# Variants of a minibinder against PaaI

The target was the bacterial hydroxyphenylacetyl-CoA thioesterase PaaI.

Target sequence: MWEQDSASKAAGLELVSVQPGSAQVKLLVEQRHANGHGICHGGYTFTLADTAFAFACNSYNQFAVAQHNTITYLKAASIGDELTATAQEVYRASRSGVYDVTVTDQSTEIVAVFRGHCRTIRGQFFTE

Starting binder sequence: SAEEVLEKAIAEMVERNKPEVERIVRENGVKKRQLVPAIAVHQDPNDPGLARVMLDVAWEAGGKWHEKEVAAREYPKELLEEFFQ

Predicted structure:
């Protein structure tokens, strides 16, 4: 019987770490992520960054969802590249947060930059 | 409003899936407070008219991070379009 995979795991994303206000997620670029010229589709780069953002903004036992995100693609990624998204908190208030995500390749060159804006949603995952 | 729809969806998903969360805790030898949730709202890949609200949990065990989708619900896209990307 298949174990139920998250959407991020099904896309090939691997969670590296989560800390209060930060997270790292990585992706090894494979043929399934790439076009016929071996270039990673930007949608996978976006999903990688968005996943890191989601864990970072939810890291405080207070539900938060993405409300507005932007991404700027700075370098093409190719099959064989290992991309790492590193989300860091820029700002956090009671109802909102802003997080920057930098996507780097295995040579630490920047592939994309992403800014996520989240809204807190009433409720907690566990009672403290 | 879209926020109210989402709030209700999350509350129901958490309540209905407590046994799965407890199973994760037991099977991985972690405490509940070590779980990190994540909420995502995406277009349903099989039906572009639907939004899929997902609750994932992540945890560290055995020196590495793990994650699992513990719940998902679908809504007409229009109800949640404020939270789409």
């Amino acid at each position: 019987m298949w174990e139920q995979d998250s959407a991020s795991k099904a896309a090939g994303l691997e969670l590296v770490s989560v800390q209060p206000g930060s997270a790292q997620v990585k992706l090894l670029v494979e043929q399934r992520h790439a076009n016929g010229h071996g270039i990673c589709h930007g949608g996978y780069t976006f999903t990688l960054a968005d996943t890191a953002f989601a864990f970072a903004c939810n890291s405080y036992n207070q539900f938060a969802v993405a409300q507005h995100n932007t991404i700027t693609y700075l370098k093409a990624a190719s099959i064989g590249d290992e991309l790492t998204a590193t989300a860091q908190e820029v700002y956090r208030a009671s109802r909102s947060g802003v997080y920057d995500v930098t996507v780097t390749d295995q040579s630490t060159e920047i592939v994309a930059v992403f800014r996520g804006h989240c809204r807190t949603i009433r409720g907690q995952f566990f009672t403290e | 409003s879209a926020e109210e729809v989402l709030e209700k969806a999350i509350a129901e998903m958490v309540e209905r899936n407590k046994p799965e969360v407890e199973r994760i805790v037991r099977e991985n030898g972690v405490k509940k407070r070590q779980l990190v949730p994540a909420i995502a709202v995406h277009q349903d890949p099989n039906d572009p008219g639907l939004a899929r609200v997902m609750l994932d949990v992540a945890w560290e065990a055995g020196g590495k991070w793990h994650e699992k989708e513990v719940a998902a619900r679908e809504y007409p896209k229009e109800l949640l379009e404020e939270f789409f990307q």

All structures, and every gain, loss or neutral effect reported here, were computed rather than measured.

## Step 1: I10->L

In the binder's first helix, I10 lay against target F63 and I121. Its change to leucine was predicted to enhance affinity, and the variant became the incumbent, the design on which further changes were made. L10 kept both partners, so its different branching may simply have fitted this hydrophobic patch better.

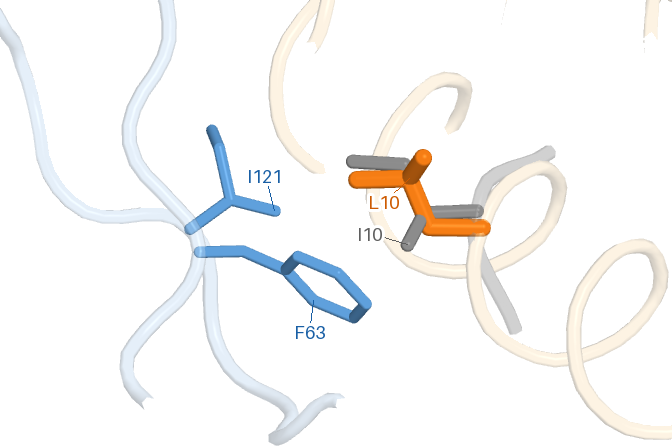
I10->L beside target F63 and I121, with the old side chain gray, the new one orange and target residues blue. These views use one predicted model apiece and draw its polar contacts as dashes; a bond that most other predictions lack is treated as absent in the text.

## Step 2: V14->I and I39->V

V14, in the first helix, touched target F63, while I39, in the first strand, touched target F63 and V65. The pair gave a loss in predicted binding relative to the incumbent. Both new residues still met F63, but the shorter V39 no longer reached V65, a plausible cost that could not be separated from the effect of I14.

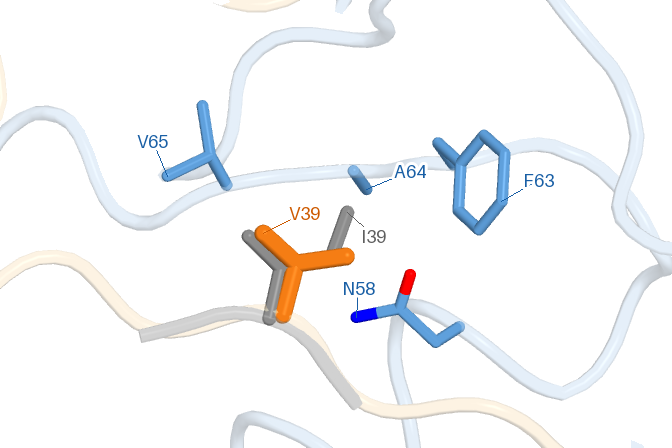
I39->V with target N58, F63, A64 and V65.

## Step 3: E69->I

E69, in the third strand, rested against target S6. Isoleucine here lowered predicted affinity. I69 touched more of the target loop, spanning Q4, D5 and S6, but these polar residues probably made poor partners for a hydrocarbon side chain.

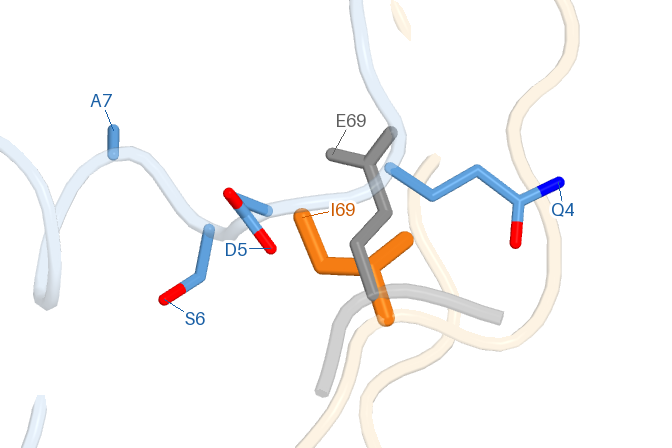
E69->I with target Q4, D5, S6 and A7.

## Step 4: K32->M

Binder loop residue K32 leaned on target F126. Carrying K32->M, the binder was expected to attach about as firmly as the incumbent, which was retained. M32 preserved the contact, suggesting that the long side chain mattered more than its charge.

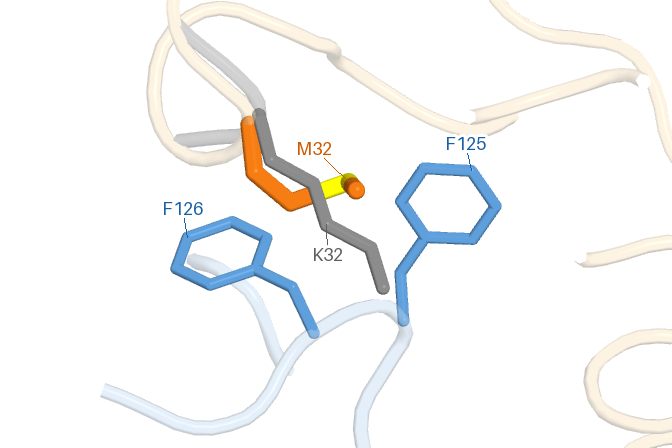
K32->M with target F125 and F126.

## Step 5: K32->Q and L55->F

K32 contacted target F126, and L55, in the second strand, only grazed target F63 and F125. The pair was flagged for a predicted affinity loss. Q32 kept its partner and F55 settled against target F125, while binder V21 and R33 lost their contacts with target F125 and F126, respectively. The added ring may have disturbed its neighbors, although neither change was tested alone.

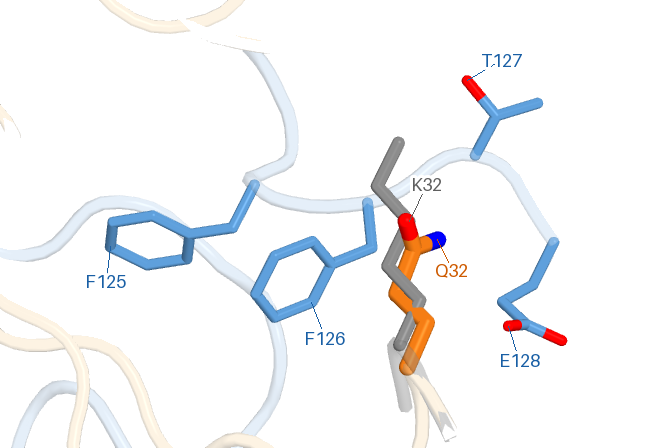
K32->Q with target F125, F126, T127 and E128.

## Step 6: L10->F and E67->N

L10 sat against target F63 and I121, and E67, in the third strand, hydrogen-bonded to target S6 and S8. On evaluation, this variant was predicted to bind far more weakly than the incumbent. F10 kept both partners, but binder L6 lost target I121, and the shorter N67 made neither hydrogen bond. Crowding along the helix, lost polar contacts or both may have been responsible.

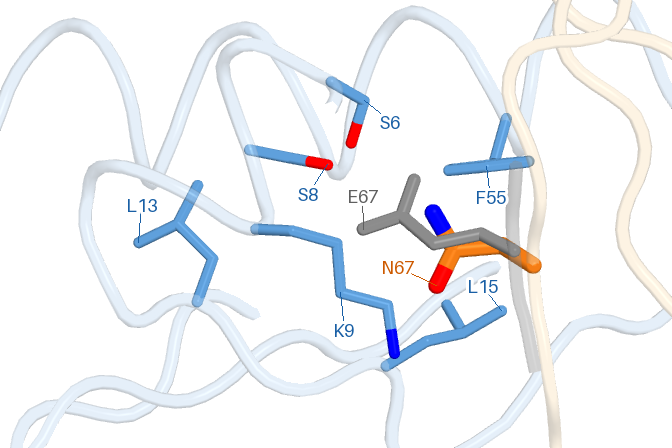
E67->N with target S6, S8, K9, L15 and F55.

## Step 7: L10->K

Lysine replaced the leucine that contacted target F63 and I121. The change was classed as strongly affinity-reducing in the prediction. No reliable binding pose emerged, plausibly because burying a charge against this hydrophobic patch was costly.

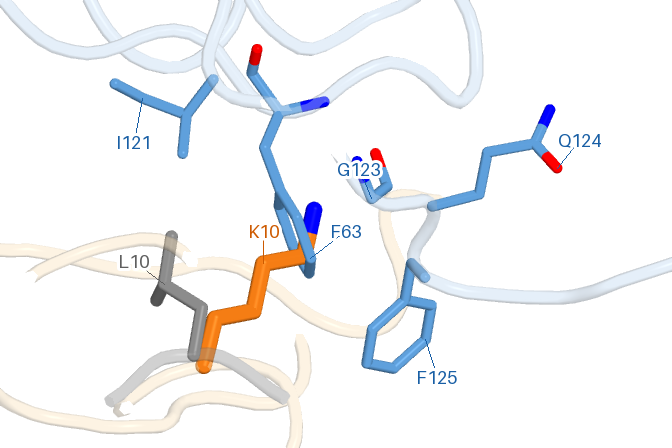
L10->K laid onto the earlier design's pose, with target F63, I121 and F125.

## Step 8: R33->W

Binder loop residue R33 lay against target F126. With tryptophan there, predicted binding fell far below that of the incumbent. The binder could not be placed with confidence, so no contacts were available to explain the loss.

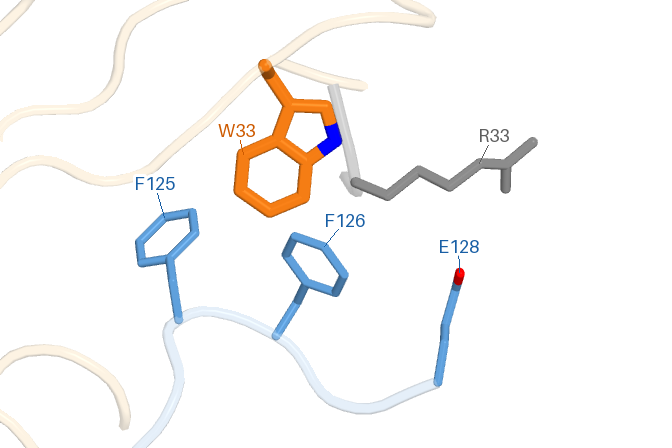
R33->W laid onto the earlier design's pose, with target F125, F126 and E128.

## Step 9: E7->M

E7, in the first helix, touched target R122. Methionine reduced the computed affinity. M7 reached both I121 and R122 on the target, but the extra packing probably did not make up for removing a negative charge beside the arginine.

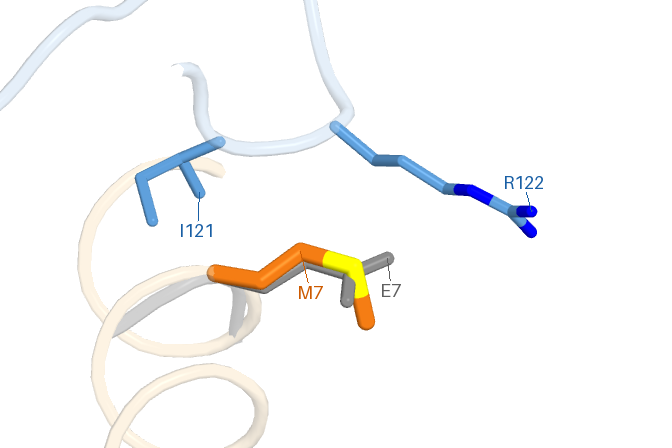
E7->M with target I121 and R122.

## Step 10: A58->Q and Q85->T

A58, in the second strand, contacted target F55. The binder's terminal Q85 touched target A66 and hydrogen-bonded to its backbone and to target N69. With both changes, the binder was expected to attach far less firmly. Its pose was uncertain. Glutamine may have been too large at position 58, or threonine too short to keep the terminal hydrogen bonds.

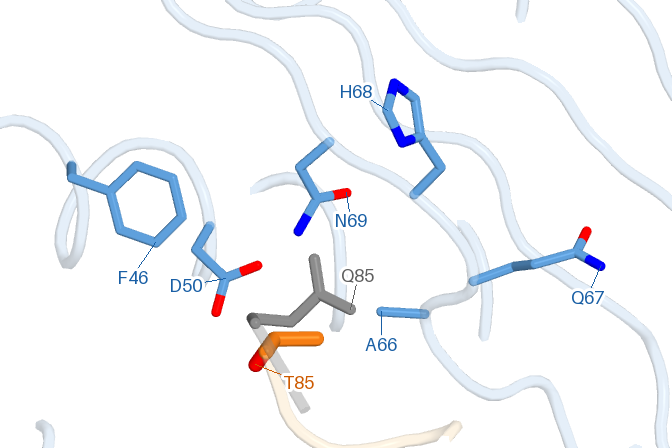
Q85->T with target A66, Q67, H68 and N69.

## Step 11: R33->Y

Tyrosine replaced the loop arginine that rested on target F126. The prediction signalled a large affinity loss. Y33 found no stable partner, the pose shifted, and binder K32 also lost target F126. Together with the tryptophan result, this suggested that a bulky ring could not stand in for the flexible, charged arginine.

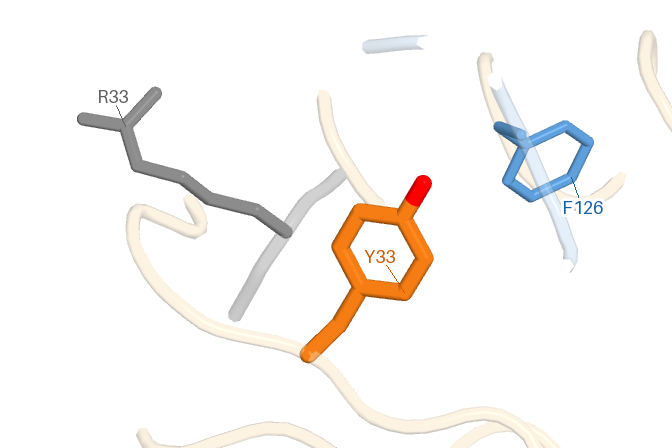
R33->Y with target F126, the old binder laid onto the new pose.

## Step 12: P37->I

P37, in the first strand, touched target F63 and F125. The isoleucine variant was modelled as binding much more weakly than the incumbent. I37 met target F125 and F126 in a shifted pose, and binder L6 and R33 lost target I121 and F126, respectively. The branched side chain may have fitted poorly into the space that proline had occupied.

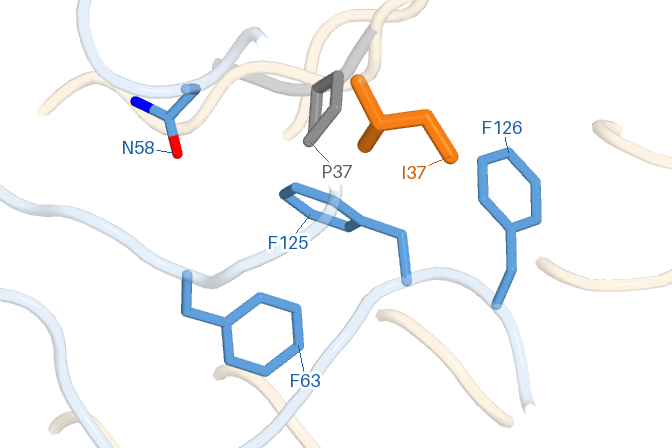
P37->I with target N58, F63, F125 and F126.

## Step 13: P37->Y and W65->T

P37 contacted target F63 and F125, while W65, in the third strand, lay across target L15 through V18. The combination was predicted to be affinity-reducing. Y37 touched target F125 and F126. T65 hydrogen-bonded to the backbone of target V16 but packed only against L15. Losing the broad tryptophan surface was a plausible cause, though it was not isolated.

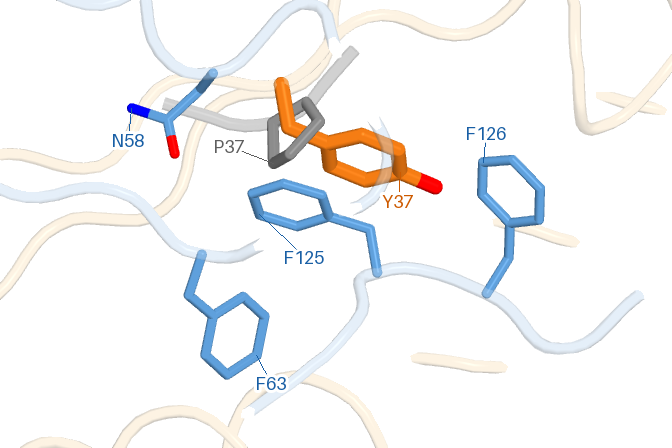
P37->Y with target N58, F63, F125 and F126.

## Step 14: A40->F

A40, in the first strand, had no consistent contact with the target. Phenylalanine gave a gain in predicted binding, and this variant became the incumbent. F40 reached T51 and A54 on a target helix, probably filling space that alanine had left empty.

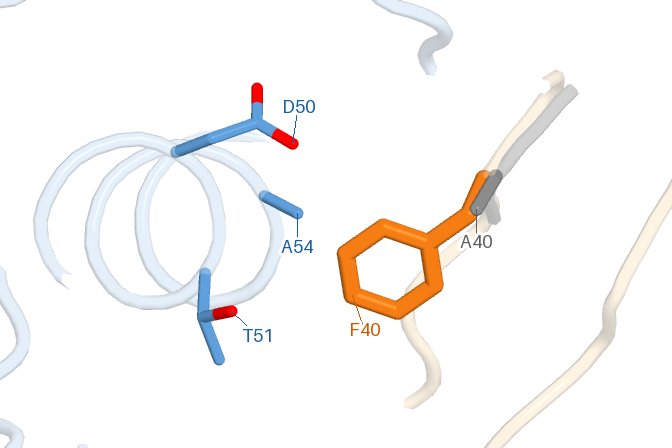
A40->F with target D50, T51 and A54.

## Step 15: A58->R

Arginine replaced the small alanine facing target F55. It sharply lowered predicted affinity. R58 hydrogen-bonded to target S8 and touched target L15 and F55, but binder contacts around target F125 and F126 were rearranged. As the glutamine variant had hinted, a long polar side chain may not have fitted here without disturbing the wider interface.

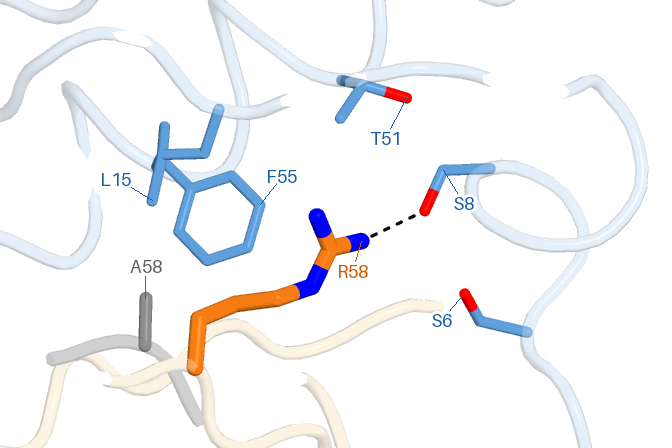
A58->R with target S8, L15 and F55.

## Step 16: P37->W and F84->V

P37 lay against target F63 and F125, whereas F84, in the binder's terminal loop, had no lasting target contact. Carrying both changes, the binder was expected to attach more firmly, and it became the incumbent. W37 packed against target F125, and V84 remained without a steady partner. Binder V36 gained target F55 and binder I39 gained target N58 and F125, although binder V21, L35 and V57 lost F125. Repacking around the tryptophan may have helped, but a contribution from V84 could not be excluded.

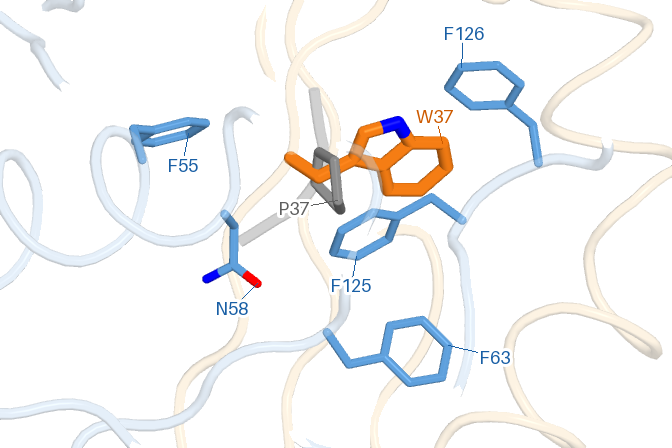
P37->W with target F55, N58, F63, F125 and F126.

## Step 17: E67->W

E67 hydrogen-bonded to target S6 and S8 and packed against target S6 and F55. The tryptophan variant was predicted to bind about as strongly as the incumbent and was not carried forward. W67 touched target S8, K9, L13, L15, T51 and F55, and its backbone hydrogen-bonded to K9. These contacts may have roughly offset the lost bonds to the serines.

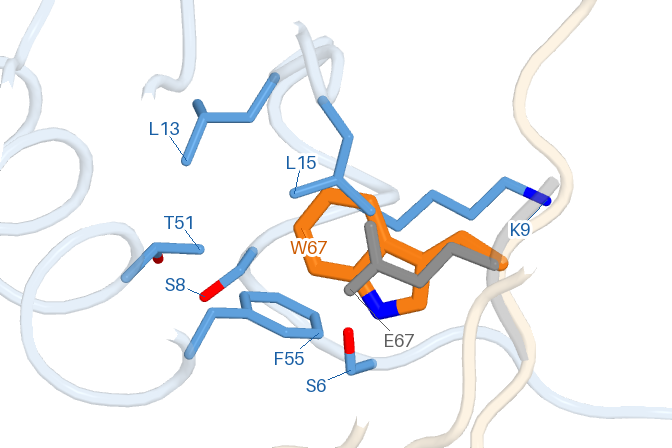
E67->W with target S6, S8, K9, L13, L15, T51 and F55.

## Final design: I10->L, P37->W, A40->F and F84->V

The best design was the variant from step 16, which was predicted to bind far better than the starting binder and had a confidently modelled interface.

Final binder sequence: SAEEVLEKALAEMVERNKPEVERIVRENGVKKRQLVWAIFVHQDPNDPGLARVMLDVAWEAGGKWHEKEVAAREYPKELLEEFVQ

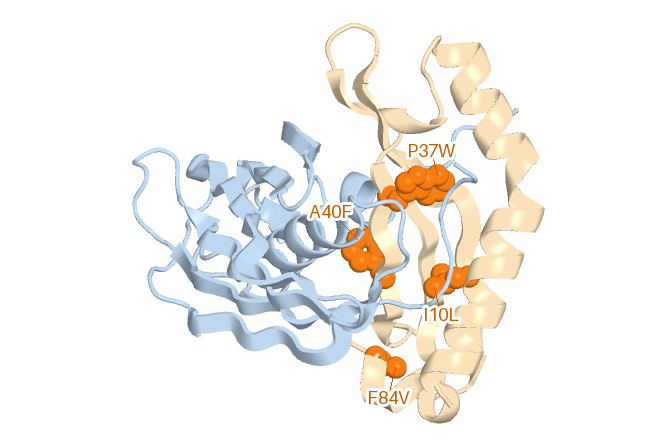
The final complex, with the target pale blue, the binder pale orange and side chains that differ from the start as orange spheres.

## What the predictions favored against PaaI

The predictions favored closely fitted hydrophobic side chains along the binder's first helix and first strand. Leucine suited position 10, against target F63 and I121, and phenylalanine suited position 40, against target T51 and A54. Paired changes gave less direct support for I39 against target V65, W37 against target F125, and W65 along the target strand at L15.

Around this core, the favored design kept acidic E7 beside target R122, polar E69 beside target S6, and small A58 against target F55. Binder E3 formed salt bridges with target R95 and R119, while binder H42, E82 and Q85 supplied hydrogen bonds, though none of these was varied alone. Binder position 67 accepted glutamate or tryptophan, and position 32 accepted lysine or methionine.

The predictions most clearly disfavored lysine at binder position 10, large aromatic rings at 33, isoleucine at 37 and arginine at 58. Hydrophobic replacements for E7 or E69 also fared worse despite touching more target residues, suggesting that matching the local chemistry mattered more than adding contacts.